Interviewer: The target is a TipAS antibiotic-recognition domain-containing protein from Mycobacteroides: MPKSNESPLLGEFFSKLSFSDFWCGTTKADWIRIKTESDRLLADLAAAKREGIEAGSQRANALAEAHRLGIETYYDCTAEMQVCLAQMYVADDRFRAYHDDAEPGLAQWLHDVVIASHDTAATT

The starting design is a 67-residue minibinder: NLANILYHIRLGYEANVAPPPASAEAARERERRRRALRRNIRDVIEIAEEEGDEESARDARELLALV

Computed backbone of the complex, before any changes:
Amino acid sequence: MPKSNESPLLGEFFSKLSFSDFWCGTTKADWIRIKTESDRLLADLAAAKREGIEAGSQRANALAEAHRLGIETYYDCTAEMQVCLAQMYVADDRFRAYHDDAEPGLAQWLHDVVIASHDTAATT
Amino acid sequence: NLANILYHIRLGYEANVAPPPASAEAARERERRRRALRRNIRDVIEIAEEEGDEESARDARELLALV
């Protein structure tokens, strides 16, 4: 897979990412469960977009938090790291296609949802 | 879905294995991390093959060759 872009935030992202005990203890059964959970989240995100749920809404913010917690399966995920990942979903053709195959325009919608969820950090 | 999983494995590789080690102790730790990632990639290959997901299986094999 070729490197498709170089985000200014990606270097800082990698410098702060730690190697977790998760990688040493994870079994094949764990990966099957993680895939099932990831597939369910993708379906939930697609459904929310189809329903017209808006970035910045309470439901969209809850989905952004569920997305962030899913990333924490692998490593600690700060707001900054989640934003960097969301930008890569839009910029990386493979990850854009992954989301958009589930629902047209989903990658951009999820990016907007993630950005808005952190722009409203002063709210509940 | 396996594309998301492979993406996160790739990030772990880039952050924790790809950088050159600064000491012999760091080199030993890097090798332990590399082996852990390779084991996980093999498990992901098996899952992709069992599901008939040839695209994910190919992607996982390419990642295994990189790691």

Where do they meet?

Designer: The binder's first helix lies against a largely aromatic target surface that includes Phe19, Trp23, Trp31, Tyr75 and Phe95. Its second helix runs past the target's Trp31, Lys28 and Lys35. All structures and outcomes here are computed predictions, with nothing measured experimentally.

Interviewer: Binder Arg33 rests on the target's Phe19, and binder Glu51 forms a salt bridge with its Lys35. Could R33F+E51A weaken the interaction?

Designer: Unlikely; predicted binding stays similar, so the starting design stays. Phe33 touches the target's Phe19 and Ser20, while Ala51 has no lasting contact. The bridge may be dispensable, or the changes may offset each other.

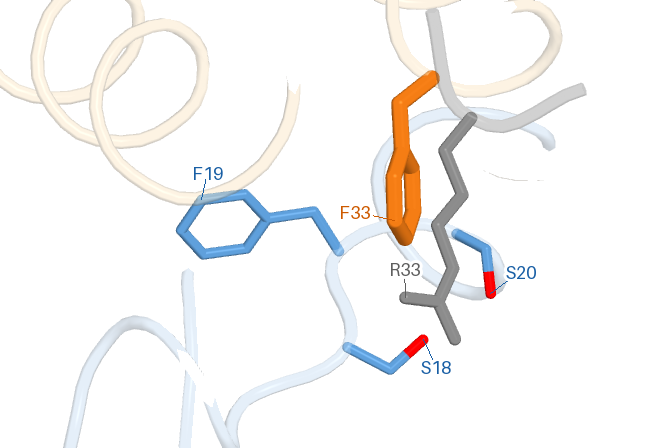
R33F beside the target's Ser18, Phe19 and Ser20, with the old side chain gray, the new one orange and target residues blue. Dashes in these pictures mark polar contacts in a single prediction; the text counts only contacts that most of the models share.

Interviewer: Binder Asn1 has a backbone hydrogen bond with the target's Asp39 and touches Tyr98, which binder Ala3 grazes. Does N1F+A3L hold on as well?

Designer: No, it is predicted to hold less well. Leu3 reaches the target's Arg94, Phe95 and Tyr98, but Phe1 only brushes Lys35. Losing the hydrogen bond may outweigh the added packing.

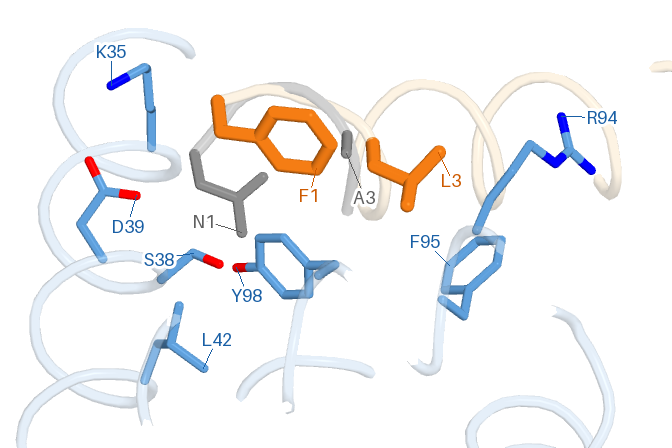
N1F+A3L near the target's Lys35, Asp39, Arg94, Phe95 and Tyr98.

Interviewer: In the binder's second helix, Ala36 touches the target's Cys24. Which way does affinity move with A36K?

Designer: In the prediction, it stays put. Lys36 also touches Cys24, and its charge finds no partner.

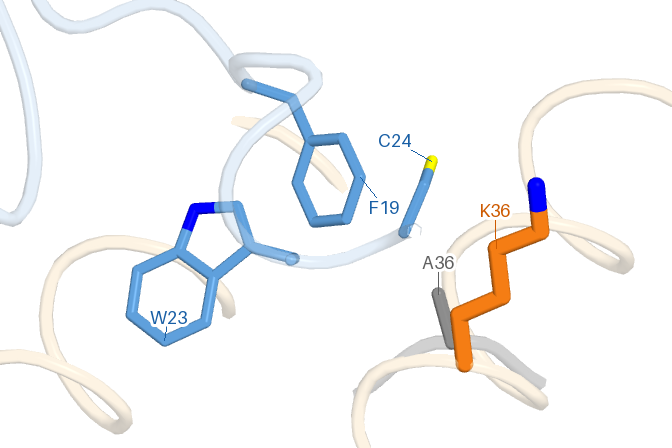
A36K beside the target's Phe19, Trp23 and Cys24.

Interviewer: Binder Tyr7 lies against the target's Met88 and Phe95. Is N1S+Y7F, which also replaces the terminal asparagine, an improvement or a regression?

Designer: A predicted improvement, making this the best design so far. Ser1 keeps the bond to the target's Asp39, and Phe7 adds Leu85. Dropping a hydroxyl may suit that greasy patch, but neither change can be credited alone.

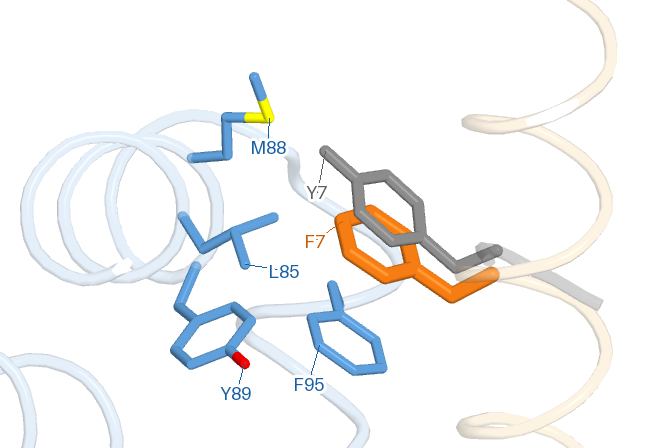
Y7F among the target's Leu85, Met88, Tyr89 and Phe95.

Interviewer: Binder Glu14 touches the target's Phe14, and binder Arg39 hydrogen-bonds to the target backbone at Trp23, Cys24 and Thr26. Does E14L+R39F make a better or worse binder?

Designer: Neither; the prediction is comparable, so it is set aside. Leu14 still touches Phe14, while Phe39 loses hold of the target. Those hydrogen bonds may add little over bonding to water.

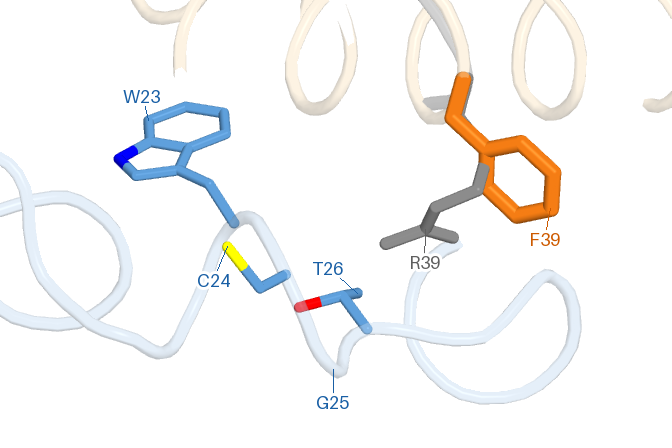
R39F near the target's Trp23, Cys24, Gly25 and Thr26.

Interviewer: Binder Ser1 bonds to the target's Asp39, and binder Phe7 covers Leu85, Met88 and Phe95. Could S1N+F7L weaken binding?

Designer: Probably not; modelled binding is similar. Asn1 touches the target's Tyr98 instead, and Leu7 keeps only Phe95. The shorter reach has no evident cost in this pairing.

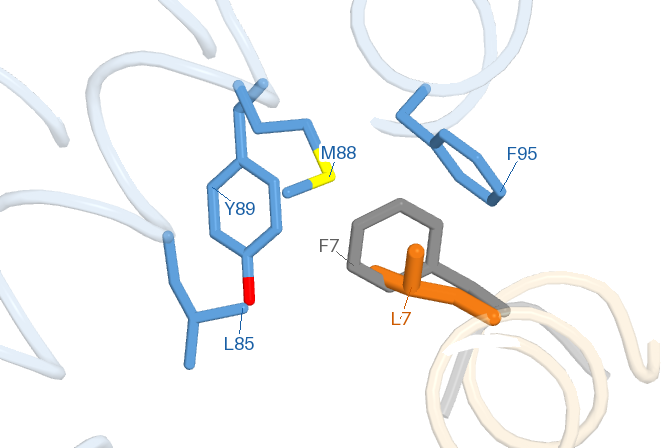
F7L by the target's Leu85, Met88, Tyr89 and Phe95.

Interviewer: Binder His8 sits among the target's Ile71, Tyr74, Tyr75 and Leu85, hydrogen-bonding to Tyr75. Binder Ile9 meets Trp23 and Trp31. Does H8F+I9P hold on as well?

Designer: No, its predicted hold is far weaker. The binder shifts, and neither new residue keeps a stable contact. Proline may distort the helix, while phenylalanine cannot make histidine's hydrogen bond.

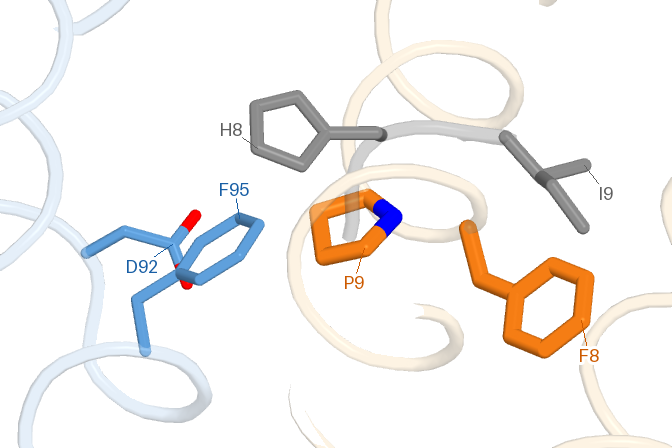
H8F+I9P with the old binder overlaid on the new pose, near the target's Asp92 and Phe95.

Interviewer: Gly12, in the binder's first helix, just grazes the target's Leu17. Where does affinity go with G12I?

Designer: Sharply upward in the prediction, giving a new best design so far. Ile12 nestles against the target's Leu17, Phe19, Trp23 and Tyr75, and binder Asn16 gains a hydrogen bond to Leu17's backbone. Isoleucine apparently fills a hydrophobic hollow that glycine leaves empty.

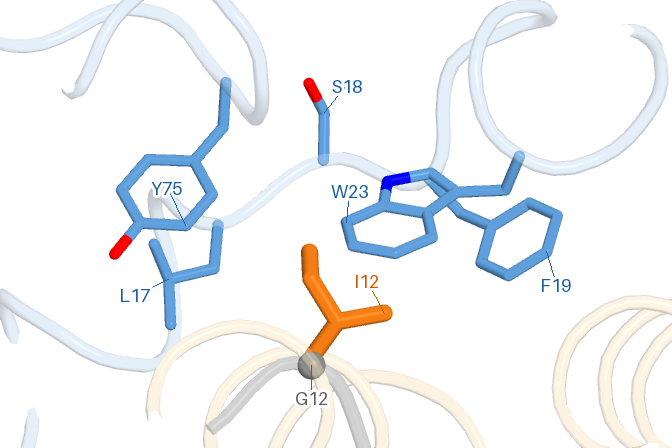
G12I among the target's Leu17, Phe19, Trp23 and Tyr75.

Interviewer: With Ile12 there, binder Phe7 contacts the target's Leu85, Met88, Tyr89 and Phe95. Is F7Y+I12T an improvement or a regression?

Designer: Neither; it is predicted to be on par, and Phe7 and Ile12 stay. Tyr7 trades the target's Tyr89 for Pro2, and Thr12 keeps Phe19 and Trp23. Threonine branches at the beta carbon like isoleucine, which may preserve the fit.

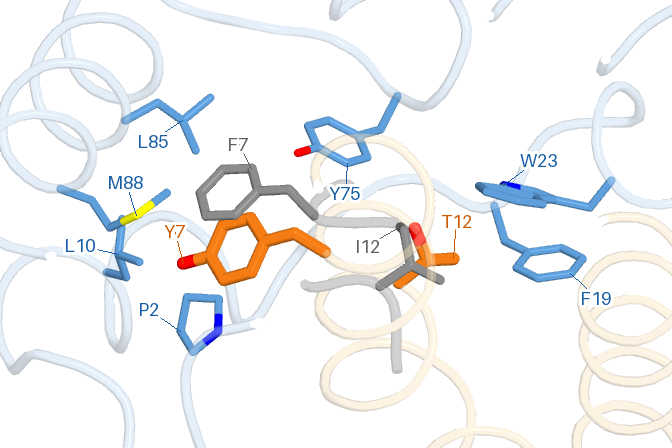
F7Y+I12T near the target's Pro2, Phe19, Trp23, Leu85 and Met88.

Interviewer: Does I12L, in that same hollow, make a better or worse binder?

Designer: A far worse one, as modelled. Leu12 touches the same target residues as isoleucine, though binder Val44 loses the target's Trp31. The contacts hardly explain the drop; leucine's more distant branch may fit poorly.

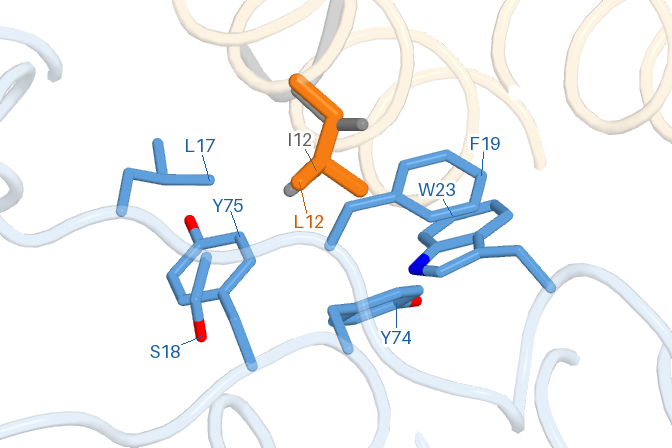
I12L among the target's Leu17, Phe19, Trp23 and Tyr75.

Interviewer: Binder Arg33 still rests on the target's Phe19, and binder Glu51 pairs with Lys35. Could R33I+E51L weaken the interaction?

Designer: Yes, that is the prediction. Both new residues keep their neighbors, but the salt bridge goes, and binder Asn16 and Leu37 lose the target's Phe19. Either loss could contribute.

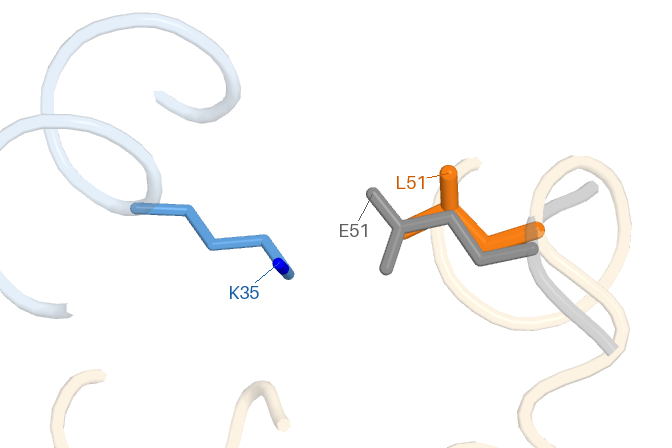
E51L beside the target's Lys35.

Interviewer: Binder Glu46 forms a salt bridge with the target's Lys28. Does E46Q hold on as well?

Designer: Yes, just as well in the model, though it isn't adopted. Gln46 hydrogen-bonds to Lys28, so a neutral polar partner seems sufficient.

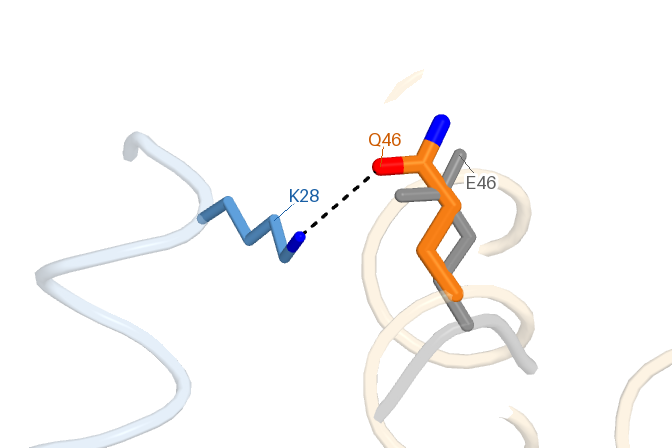
E46Q beside the target's Lys28.

Interviewer: Binder Ser1 bonds to the target's Asp39, while binder Glu14 now only skims Phe14. Which way does S1I+E14M move affinity?

Designer: Steeply downward, by prediction. Ile1 touches the target's Lys35 and Asp39 without the hydrogen bond, and Met14 reaches Pro2, Asn5 and Phe14. Binder Asn16 also loses Leu17 and Phe19. A greasy terminus may suit its charged neighbors poorly, though either change could be responsible.

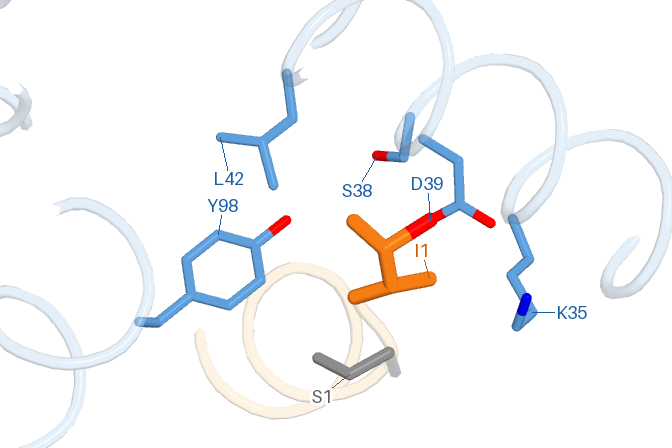
S1I near the target's Lys35, Ser38, Asp39 and Tyr98.

Interviewer: Is R33L alone, replacing the arginine against the target's Phe19, an improvement or a regression?

Designer: A predicted regression. Leu33 adds the target's Trp23, but binder Asn16 loses its bond to Leu17, Leu37 loses Phe19, and Val44 loses Trp31. A branched side chain here may unsettle the surrounding packing.

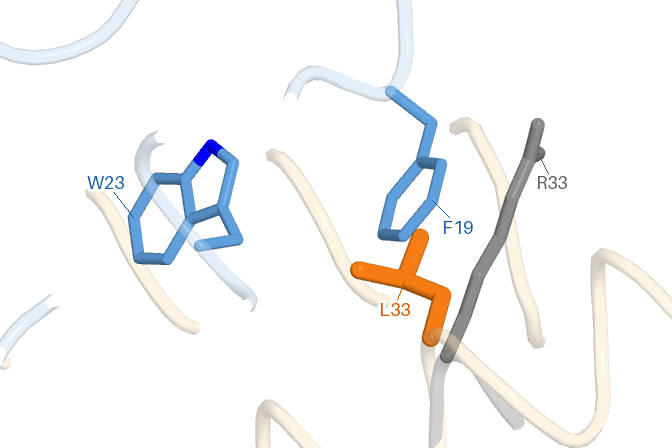
R33L beside the target's Phe19 and Trp23.

Interviewer: Binder Asn4 lies against the target's Phe95 and Tyr98. Does N4L+R33K, again replacing the arginine on Phe19, make a better or worse binder?

Designer: A better one in the prediction, and it becomes the best design so far. Leu4 adds the target's Tyr89, while Lys33 keeps Phe19. Leucine plausibly suits those aromatic rings, although its effect isn't separated from lysine's.

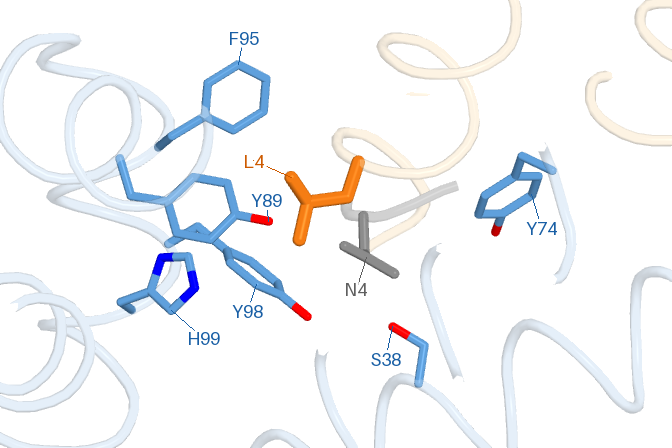
N4L among the target's Tyr89, Phe95 and Tyr98.

Interviewer: Binder Ile5 touches the target's Trp31 and Lys35, and binder Ile12 occupies the hollow. Could I5V+I12W weaken binding?

Designer: Yes, the predicted loss is large. Val5 keeps only the target's Trp31, Trp12 loses Leu17 and Tyr75, and binder Ala15 and Asn16 lose Leu17 too. Tryptophan may be too bulky, though the shorter valine could share responsibility.

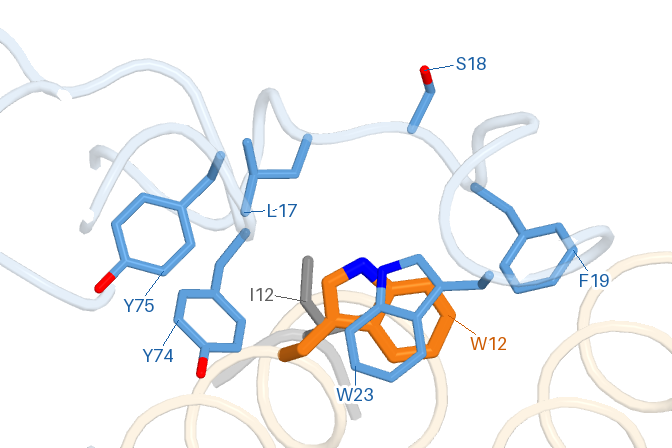
I12W near the target's Leu17, Phe19, Trp23 and Tyr75.

Interviewer: Binder Phe7 now meets the target's Pro2, Leu10, Met88 and Phe95. Does F7Y alone hold on as well?

Designer: Yes, equally well as computed, and Phe7 stays. Tyr7 keeps all but Pro2. The hydroxyl seems to matter little, which cautions against crediting its earlier removal.

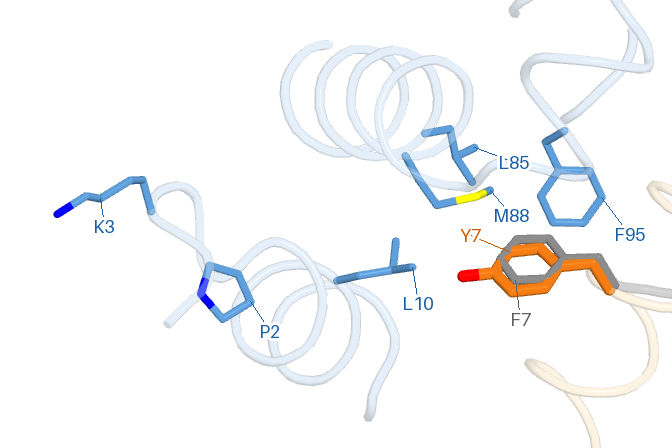
F7Y near the target's Pro2, Leu10, Met88 and Phe95.

Interviewer: Binder His8 touches the target's Tyr74 and hydrogen-bonds to Tyr75. Where does affinity go with H8F alone?

Designer: Far downward in the model. Phe8 touches the target's Ile71, Tyr74, Tyr75 and Leu85, but the hydrogen bond disappears, and binder Ile9, Leu11 and Ile12 lose Trp23, Tyr75 and Leu17 respectively. Histidine probably helps seat the helix.

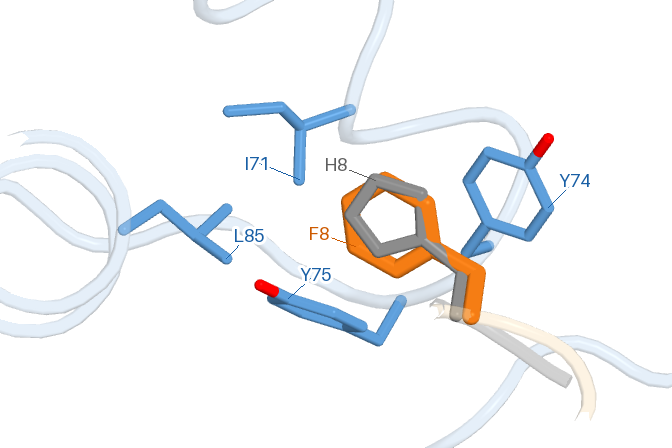
H8F among the target's Ile71, Tyr74, Tyr75 and Leu85.

Interviewer: Which design is best overall?

Designer: The one carrying N1S+N4L+Y7F+G12I+R33K, predicted to bind far better than the start, with a confidently modelled interface: SLALILFHIRLIYEANVAPPPASAEAARERERKRRALRRNIRDVIEIAEEEGDEESARDARELLALV

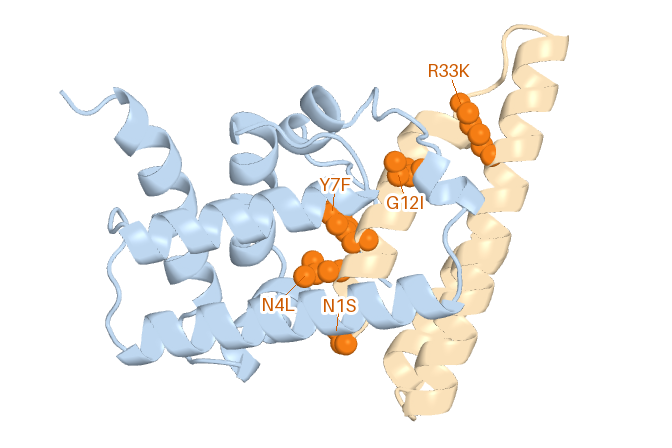
The final complex, with the target pale blue, the binder pale orange and side chains that differ from the start as orange spheres.

Interviewer: What does this target want from a binder?

Designer: The predictions favor a closely fitted first helix. Binder position 12 wants a compact, beta-branched side chain, such as isoleucine, against the target's Phe19 and Trp23. Position 8 wants histidine bonded to Tyr75. Leucine at 4 and phenylalanine or tyrosine at 7 cover the Phe95 patch, while isoleucines at 5 and 9 meet Trp31.

At the edges, the predictions favor a small polar residue at binder position 1, lysine or arginine at 33, and a polar partner for the target's Lys28 at 46. They disfavor glycine or leucine at 12, phenylalanine at 8 and leucine at 33. Tryptophan at 12, proline at 9 and large hydrophobics at 1 also look risky, though they appear only in paired changes. Extra hydrophobic contact seems to help only where the shape fits and the neighboring contacts largely survive.